The target is a phage integrase SAM-like domain-containing protein from Parabacteroides.

Target sequence: MMDIEFKQIYPPLRDCVNRLIERKIQAGRDRTAANYRSAWNKFVAYKGRKVRELTIADLTAGLVQEFVMWLLQDKKSRNDELSPGSQDFYLRNLKAIYNNIKKDLHYHDPAGNPFEGLHITVPSTRKRALPERDIKRLARLRPV

Starting binder: GPPPPPPDDDDGPGPNPPPPPPDKDQPAFQYLARKFPGLPDSRIQLFNYDEVYDLIDKEEAAAQ

Co-folded model of the target and the binder:
Amino acid sequence: MMDIEFKQIYPPLRDCVNRLIERKIQAGRDRTAANYRSAWNKFVAYKGRKVRELTIADLTAGLVQEFVMWLLQDKKSRNDELSPGSQDFYLRNLKAIYNNIKKDLHYHDPAGNPFEGLHITVPSTRKRALPERDIKRLARLRPV
Amino acid sequence: GPPPPPPDDDDGPGPNPPPPPPDKDQPAFQYLARKFPGLPDSRIQLFNYDEVYDLIDKEEAAAQ
């Protein structure tokens, strides 16, 4: 079979995630399952209906970086309080989800793990003499 | 006490920190809060949101 020259067909990513979470529940890992669900739900907020079309091959470094950028912009527009710890929570749990599904599917990521080398940069209070501005988003959302 | 395990270890022992507060602006959250009034936010975030979006789409299609 010459599948290296043709599209690889993987199951829908959301189905893989749901099976993984169920496996954690069945193993008595309720907190892990809740954390995976929370992180996946946040990714679903980013991706919307198109999440249905994703496979593990679509979780590229580019897509993950877009999600990171979305996290930074979304929280600046709504509640002032997406903390660095919350962003780190989502990314660590999504990485764990990816690594489990990669093993389940024997998937070889062609450009390496899309979550490695990723970093979230938060505004530094040293350069910004106004720390409250980081959480206030003064450049936010000027309406028309 | 011992340090908490990293969340990317699916077999690690020790305490996991709880999830961040849910995103209440997400349509799946709003749908569930309306459908189950009085359900705590911590329970709403345990639902499978991608299935909730499937339900929302089915309901919107039926209303067309």

Every structure and outcome here was predicted by a computer model, and none was measured.

P7D/D8F/D10Q/Q26A appeared to impair the binder's predicted binding to the target. The binder's loop residue D10 had formed a salt bridge with the target's K24, which neutral glutamine gave up, and A26 lost the glutamine's packing against the target's A45. D7 found no steady partner and F8 only grazed the target's R29, so little seemed to offset the losses. The starting design remained the incumbent.

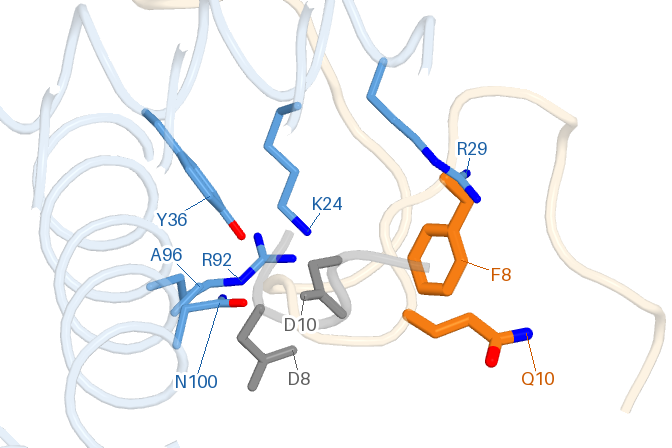
D10Q and D8F near the target's K24 and R29, with old side chains in gray, new ones in orange and target residues in blue. Here and below, any dashes link polar atoms that lie close in one sampled model; the discussion ignores those that don't recur across predictions.

In this model, D11L/Q26D appeared to leave the binder better at binding the target. D11, in the long N-terminal loop, had no steady contact, whereas leucine packed against the target's R92, N93 and A96 and made a backbone hydrogen bond to R92. D26 only brushed the target's A45. The new packing may have helped, though the mutations were not tested separately. Both were carried forward in the new incumbent.

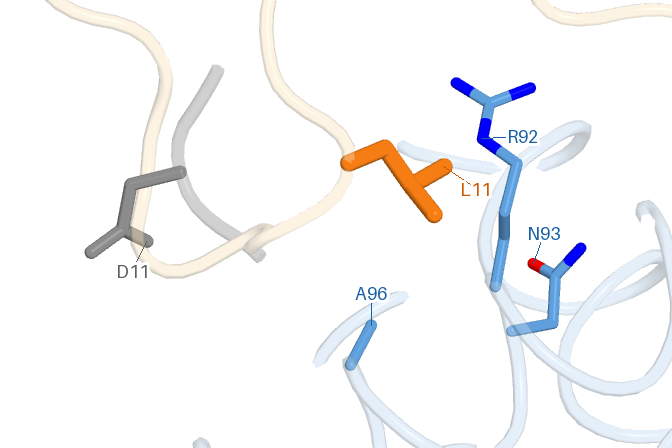
D11L beside the target's R92, N93 and A96, with the old binder laid onto the new pose.

The P20D/F47M mutations severely compromised predicted affinity. The binder's P20 had rested against the target's S86, F89 and Y90. Aspartate hydrogen-bonded to S86 and Y90 but lost F89, while M47 kept its backbone bond to the target's N41. A rigid, nonpolar ring probably suited this aromatic patch better than a charge did.

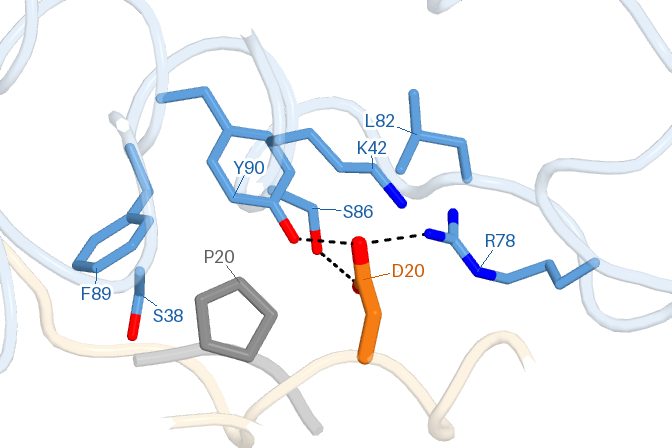
P20D among the target's S86, F89 and Y90.

L11M/L46Y appeared to weaken predicted binding greatly. Methionine kept only the packing on the target's R92, and Y46, in the binder's second helix, lay against the target's A34 as leucine had. Binder residues 16, 17 and 19 all lost contacts with the target's N35, suggesting that one or both mutations had unsettled the loop.

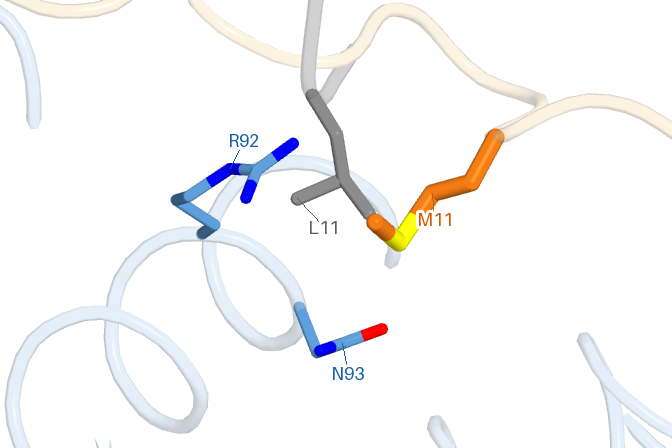
L11M near the target's R92 and N93, with the old binder laid onto the new pose.

In the model, P21I/D57E left the binder worse at binding. I21 skimmed the target's D80 and E81, where proline had no steady contact. E57, in the third helix, kept both salt bridges to the target's R49 and R52 and added packing on R49. These contacts did not explain the decline.

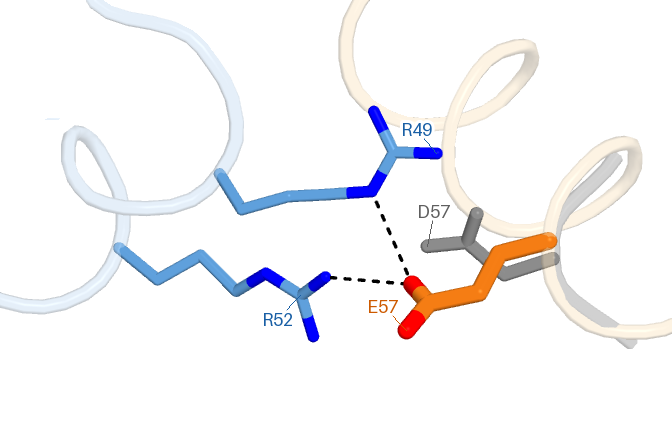
D57E beside the target's R49 and R52.

The P15R/P20K mutations sharply reduced predicted affinity, and the model could no longer place the binder reliably. P15 had no steady contact, but P20 had sat on the target's F89 and Y90. Replacing two prolines may have loosened the loop while adding positive charge near an already basic surface.

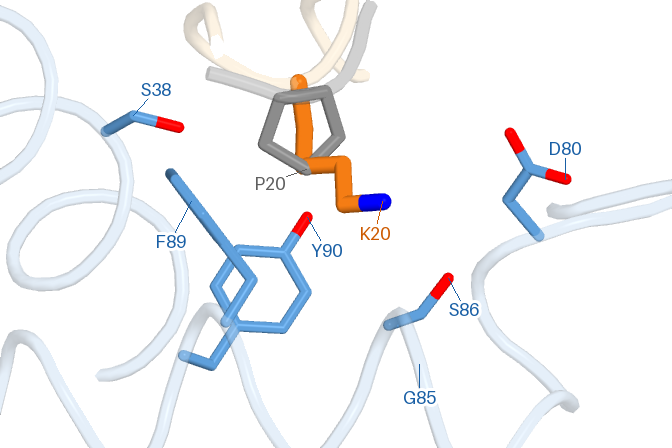
P20K near the target's S86, F89 and Y90.

L11P/K24P appeared to have essentially no effect on predicted binding, and the incumbent stayed. The binder's position 24 had no steady contact either way. P11 surrendered all of leucine's contacts with the target's R92, N93 and A96, while the binder's Q45 gained a hydrogen bond to the target's S38. Leucine's packing thus looked dispensable, and the earlier gain may have owed something to removing D11 or introducing D26.

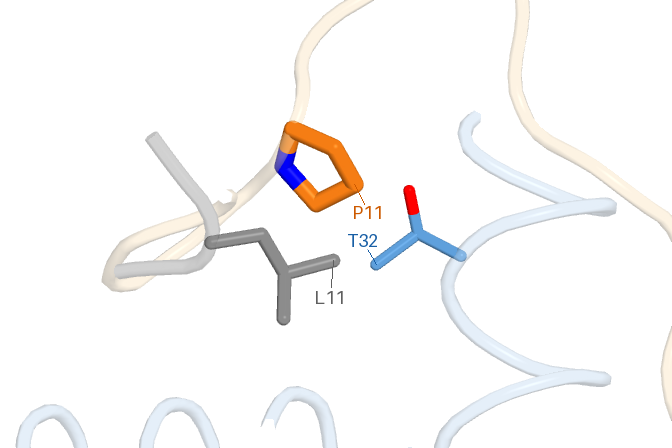
L11P with the target's T32, the old binder laid onto the new pose.

In this model, P13D/N16D/N48D/Y49M appeared to make the binder worse at binding. D48 gained salt bridges to the target's R14 and R37, M49 preserved tyrosine's contacts with the target's N41, and D13 came only lightly against the target's R29 and R31. But D16 lost asparagine's hydrogen bonds to the target's R31 and N35, the pose moved, and the binder's D54 lost its own bridge to R14. The new charge pairs may simply have come at the expense of existing contacts.

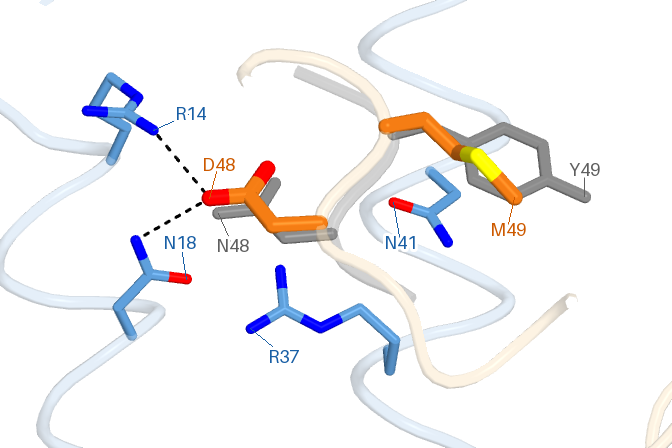
N48D and Y49M with the target's R14, N18, R37 and N41.

The P7D/K24R/D50N/D57E mutations lowered predicted affinity. D7 traded packing on the target's R29 for a salt bridge, and the binder's R24 found no steady partner. In the third helix, neutral N50 kept the target's V44 but lost both packing and a salt bridge with R14, while E57 lost its bridge to the target's R52. Weaker pairing with these arginines was a plausible cause.

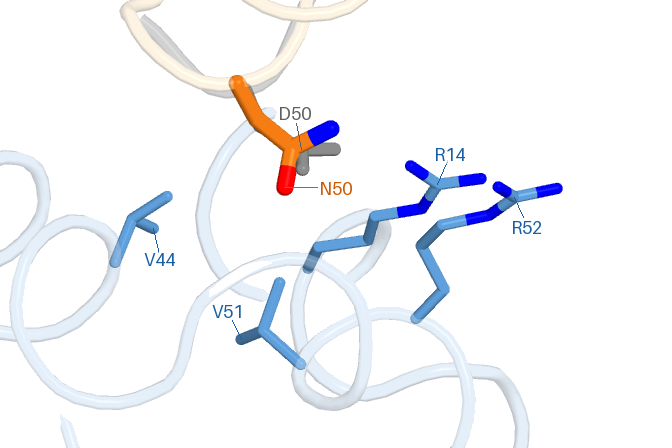
D50N near the target's R14, V44 and R52.

P7A/Q45N/Y49F/D57E appeared to leave predicted binding about the same, so none was kept. N45 and F49 retained their backbone bonds to the target's N41, and F49 packed there without tyrosine's hydroxyl. A7 let go of the target's R29 and E57 again lost R52, but the binder's D8 gained salt bridges to the target's K24 and R29, perhaps compensating.

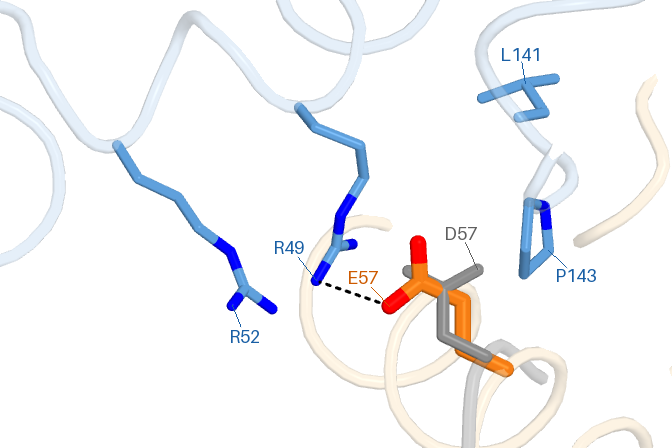
D57E with the target's R49 and R52.

In the model, P20Y/D23W left the binder far worse at binding, with no trustworthy pose. Tryptophan removed a negative charge that had sat near the target's like-charged D74, but both new loop residues were bulky, and tyrosine displaced the proline on the target's F89 and Y90. Three different replacements of P20 had now fared very poorly, although each came with another mutation.

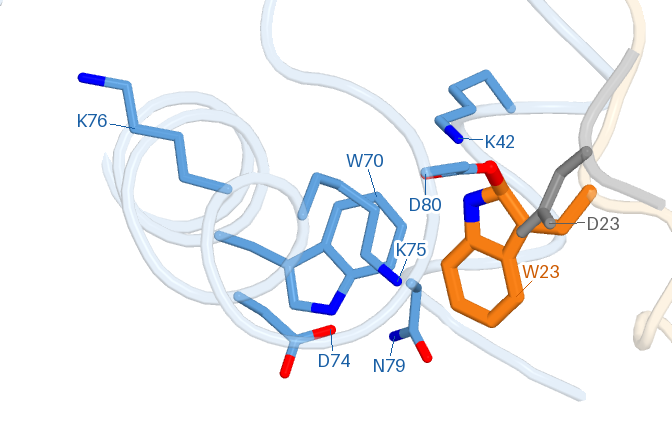
D23W near the target's K42, W70 and D74.

The P17E/N48P mutations boosted predicted affinity. E17 kept proline's backbone bond to the target's N35 and added packing on F89 and a salt bridge to R92, plausibly because its long side chain could reach past the ring to the positive charge. P48, just before the third helix, gave up asparagine's hydrogen bonds to the target's N18 and R37, though the binder's E51 picked up N18. Both mutations joined the incumbent.

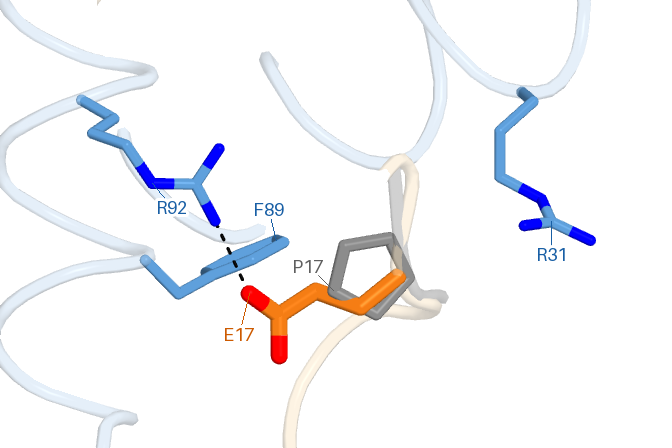
P17E with the target's R31, F89 and R92.

L11D/A28F appeared to impair predicted binding severely. L11, by then resting on the target's K95, gave way to an aspartate hydrogen-bonded to N99. F28, in the first helix, reached the target's V44 and A45, where alanine had made no steady contact. The pose changed, however, and the binder lost its D50 bridge to the target's R14 and its P19 packing on S38. Either mutation could have been responsible.

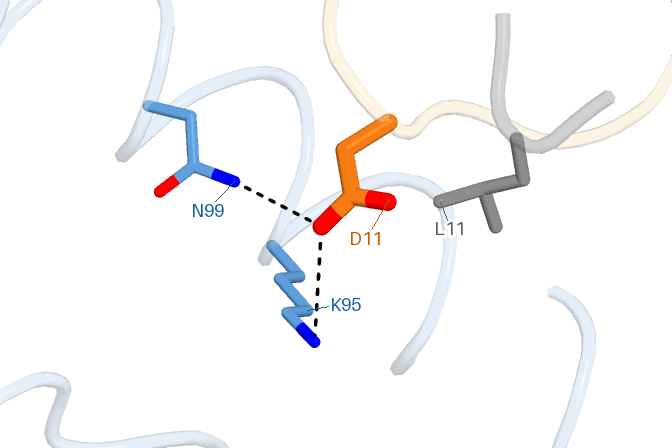
L11D near the target's K95 and N99, with the old binder laid onto the new pose.

In this model, P18K/A28F/F47L/Y53F appeared to make the binder better at binding. K18 touched the target only lightly, like the proline before it, and L47 kept the backbone bond to the target's N41. In a shifted pose, F28 packed on the target's V44, A45 and G48 and also reached L130 and L138. Position 53, in the third helix, left the target's V44 and G48, kept R49, and gained D134, R137 and L138. The two phenylalanines seemed to recruit a further nonpolar patch together, which could explain why A28F fared differently here. All four mutations entered the incumbent.

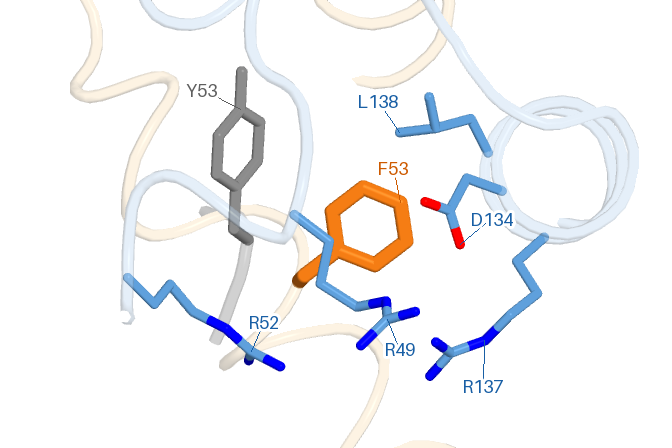
Y53F with the target's R49, D134, R137 and L138, the old binder laid onto the new pose.

The L11D/F53L mutations compromised predicted affinity. D11 lost leucine's faint contacts. L53 settled on the target's G48, R49 and R52 and abandoned D134, R137 and L138, and the binder's P27 and F28 lost L138 too. Being nonpolar was apparently not enough at position 53, where the broader ring may have supported the whole cluster.

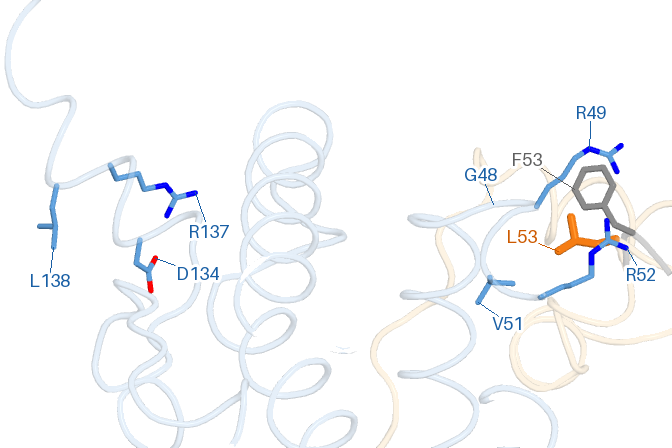
F53L among the target's G48, R49, R52, R137 and L138.

E17V/P19R/D25L/F53Q appeared to weaken predicted binding. In the loop, V17 still packed on the target's F89 but lost the N35 bond and R92 bridge, and L25 lost aspartate's bridge to the target's R78. R19 kept packing on the target's S38 and F89 and hydrogen-bonded to N35. Q53 held only the target's R49, and as the pose moved, the binder's P27 and F28 again left L138. Lost charge pairs and lost packing may both have contributed.

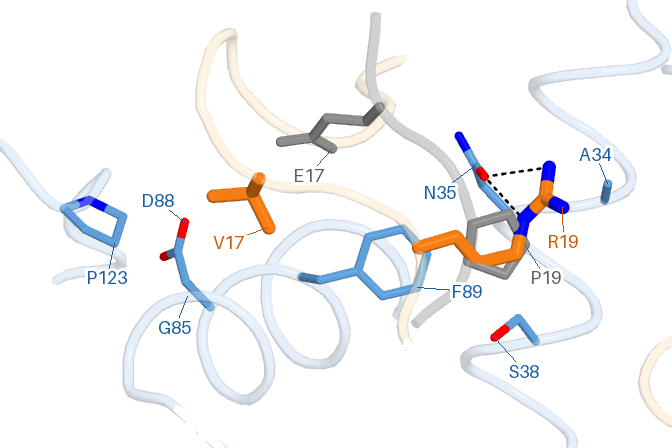
P19R and E17V with the target's N35, S38 and F89.

In the model, Q45R/E51G left the binder worse at binding. R45 kept the backbone bond to the target's N41, and position 51 only grazed the target's R14 before and after. Yet the pose shifted, parting the binder's P27 from the target's L138 and P19 from S38. Glycine may have destabilized the third helix, or the more positive charge may have suited this basic surface poorly.

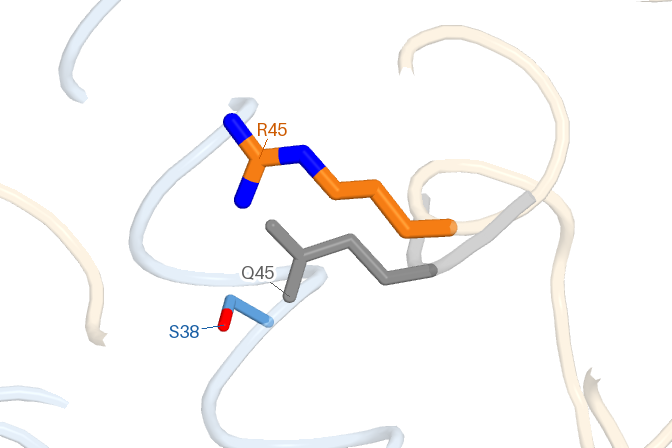
Q45R beside the target's S38.

The best design overall carried D11L/P17E/P18K/Q26D/A28F/F47L/N48P/Y53F. It was predicted to bind far better than the start, with a confidently modelled interface.

Final binder: GPPPPPPDDDLGPGPNEKPPPPDKDDPFFQYLARKFPGLPDSRIQLLPYDEVFDLIDKEEAAAQ

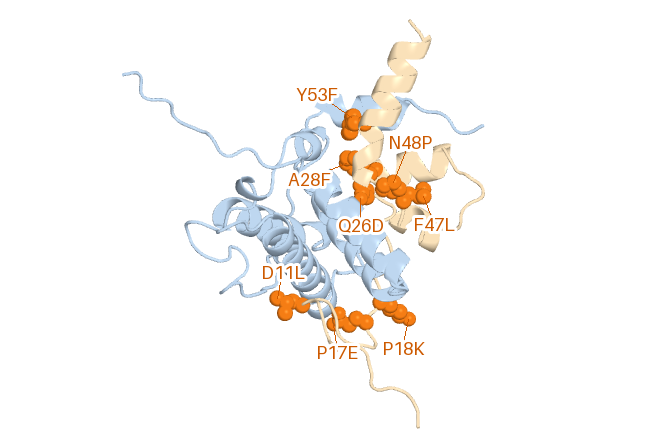
The final complex, with the target in pale blue, the binder in pale orange and the side chains that differ from the start as orange spheres.

For this target, the predictions favored nonpolar anchors flanked by acids. The binder's compact P19 and P20 covered the target's F89, while F28 and F53, supported by P27, Y31 and I56, gathered around the target's L138. Binder positions 45, 47 and 49 held the target's N41 through their backbones, and 45 and 49 tolerated conservative swaps. Acidic side chains suited binder positions 10 (facing the target's K24), 17 (R92), 23 and 25 (R78), and 54, 57 and 60 (between them R14, R52, R137 and R140), while D50 hydrogen-bonded to the target's R14, N18 and W40.

Bearing in mind that every variant combined mutations, the predictions argued against replacing P20, putting leucine or glutamine in place of F53, returning aspartate to position 11, or neutralizing the acids at 10, 17, 25 and 50. They also favored judging each new contact by what it displaced, since an added salt bridge often came with losses elsewhere.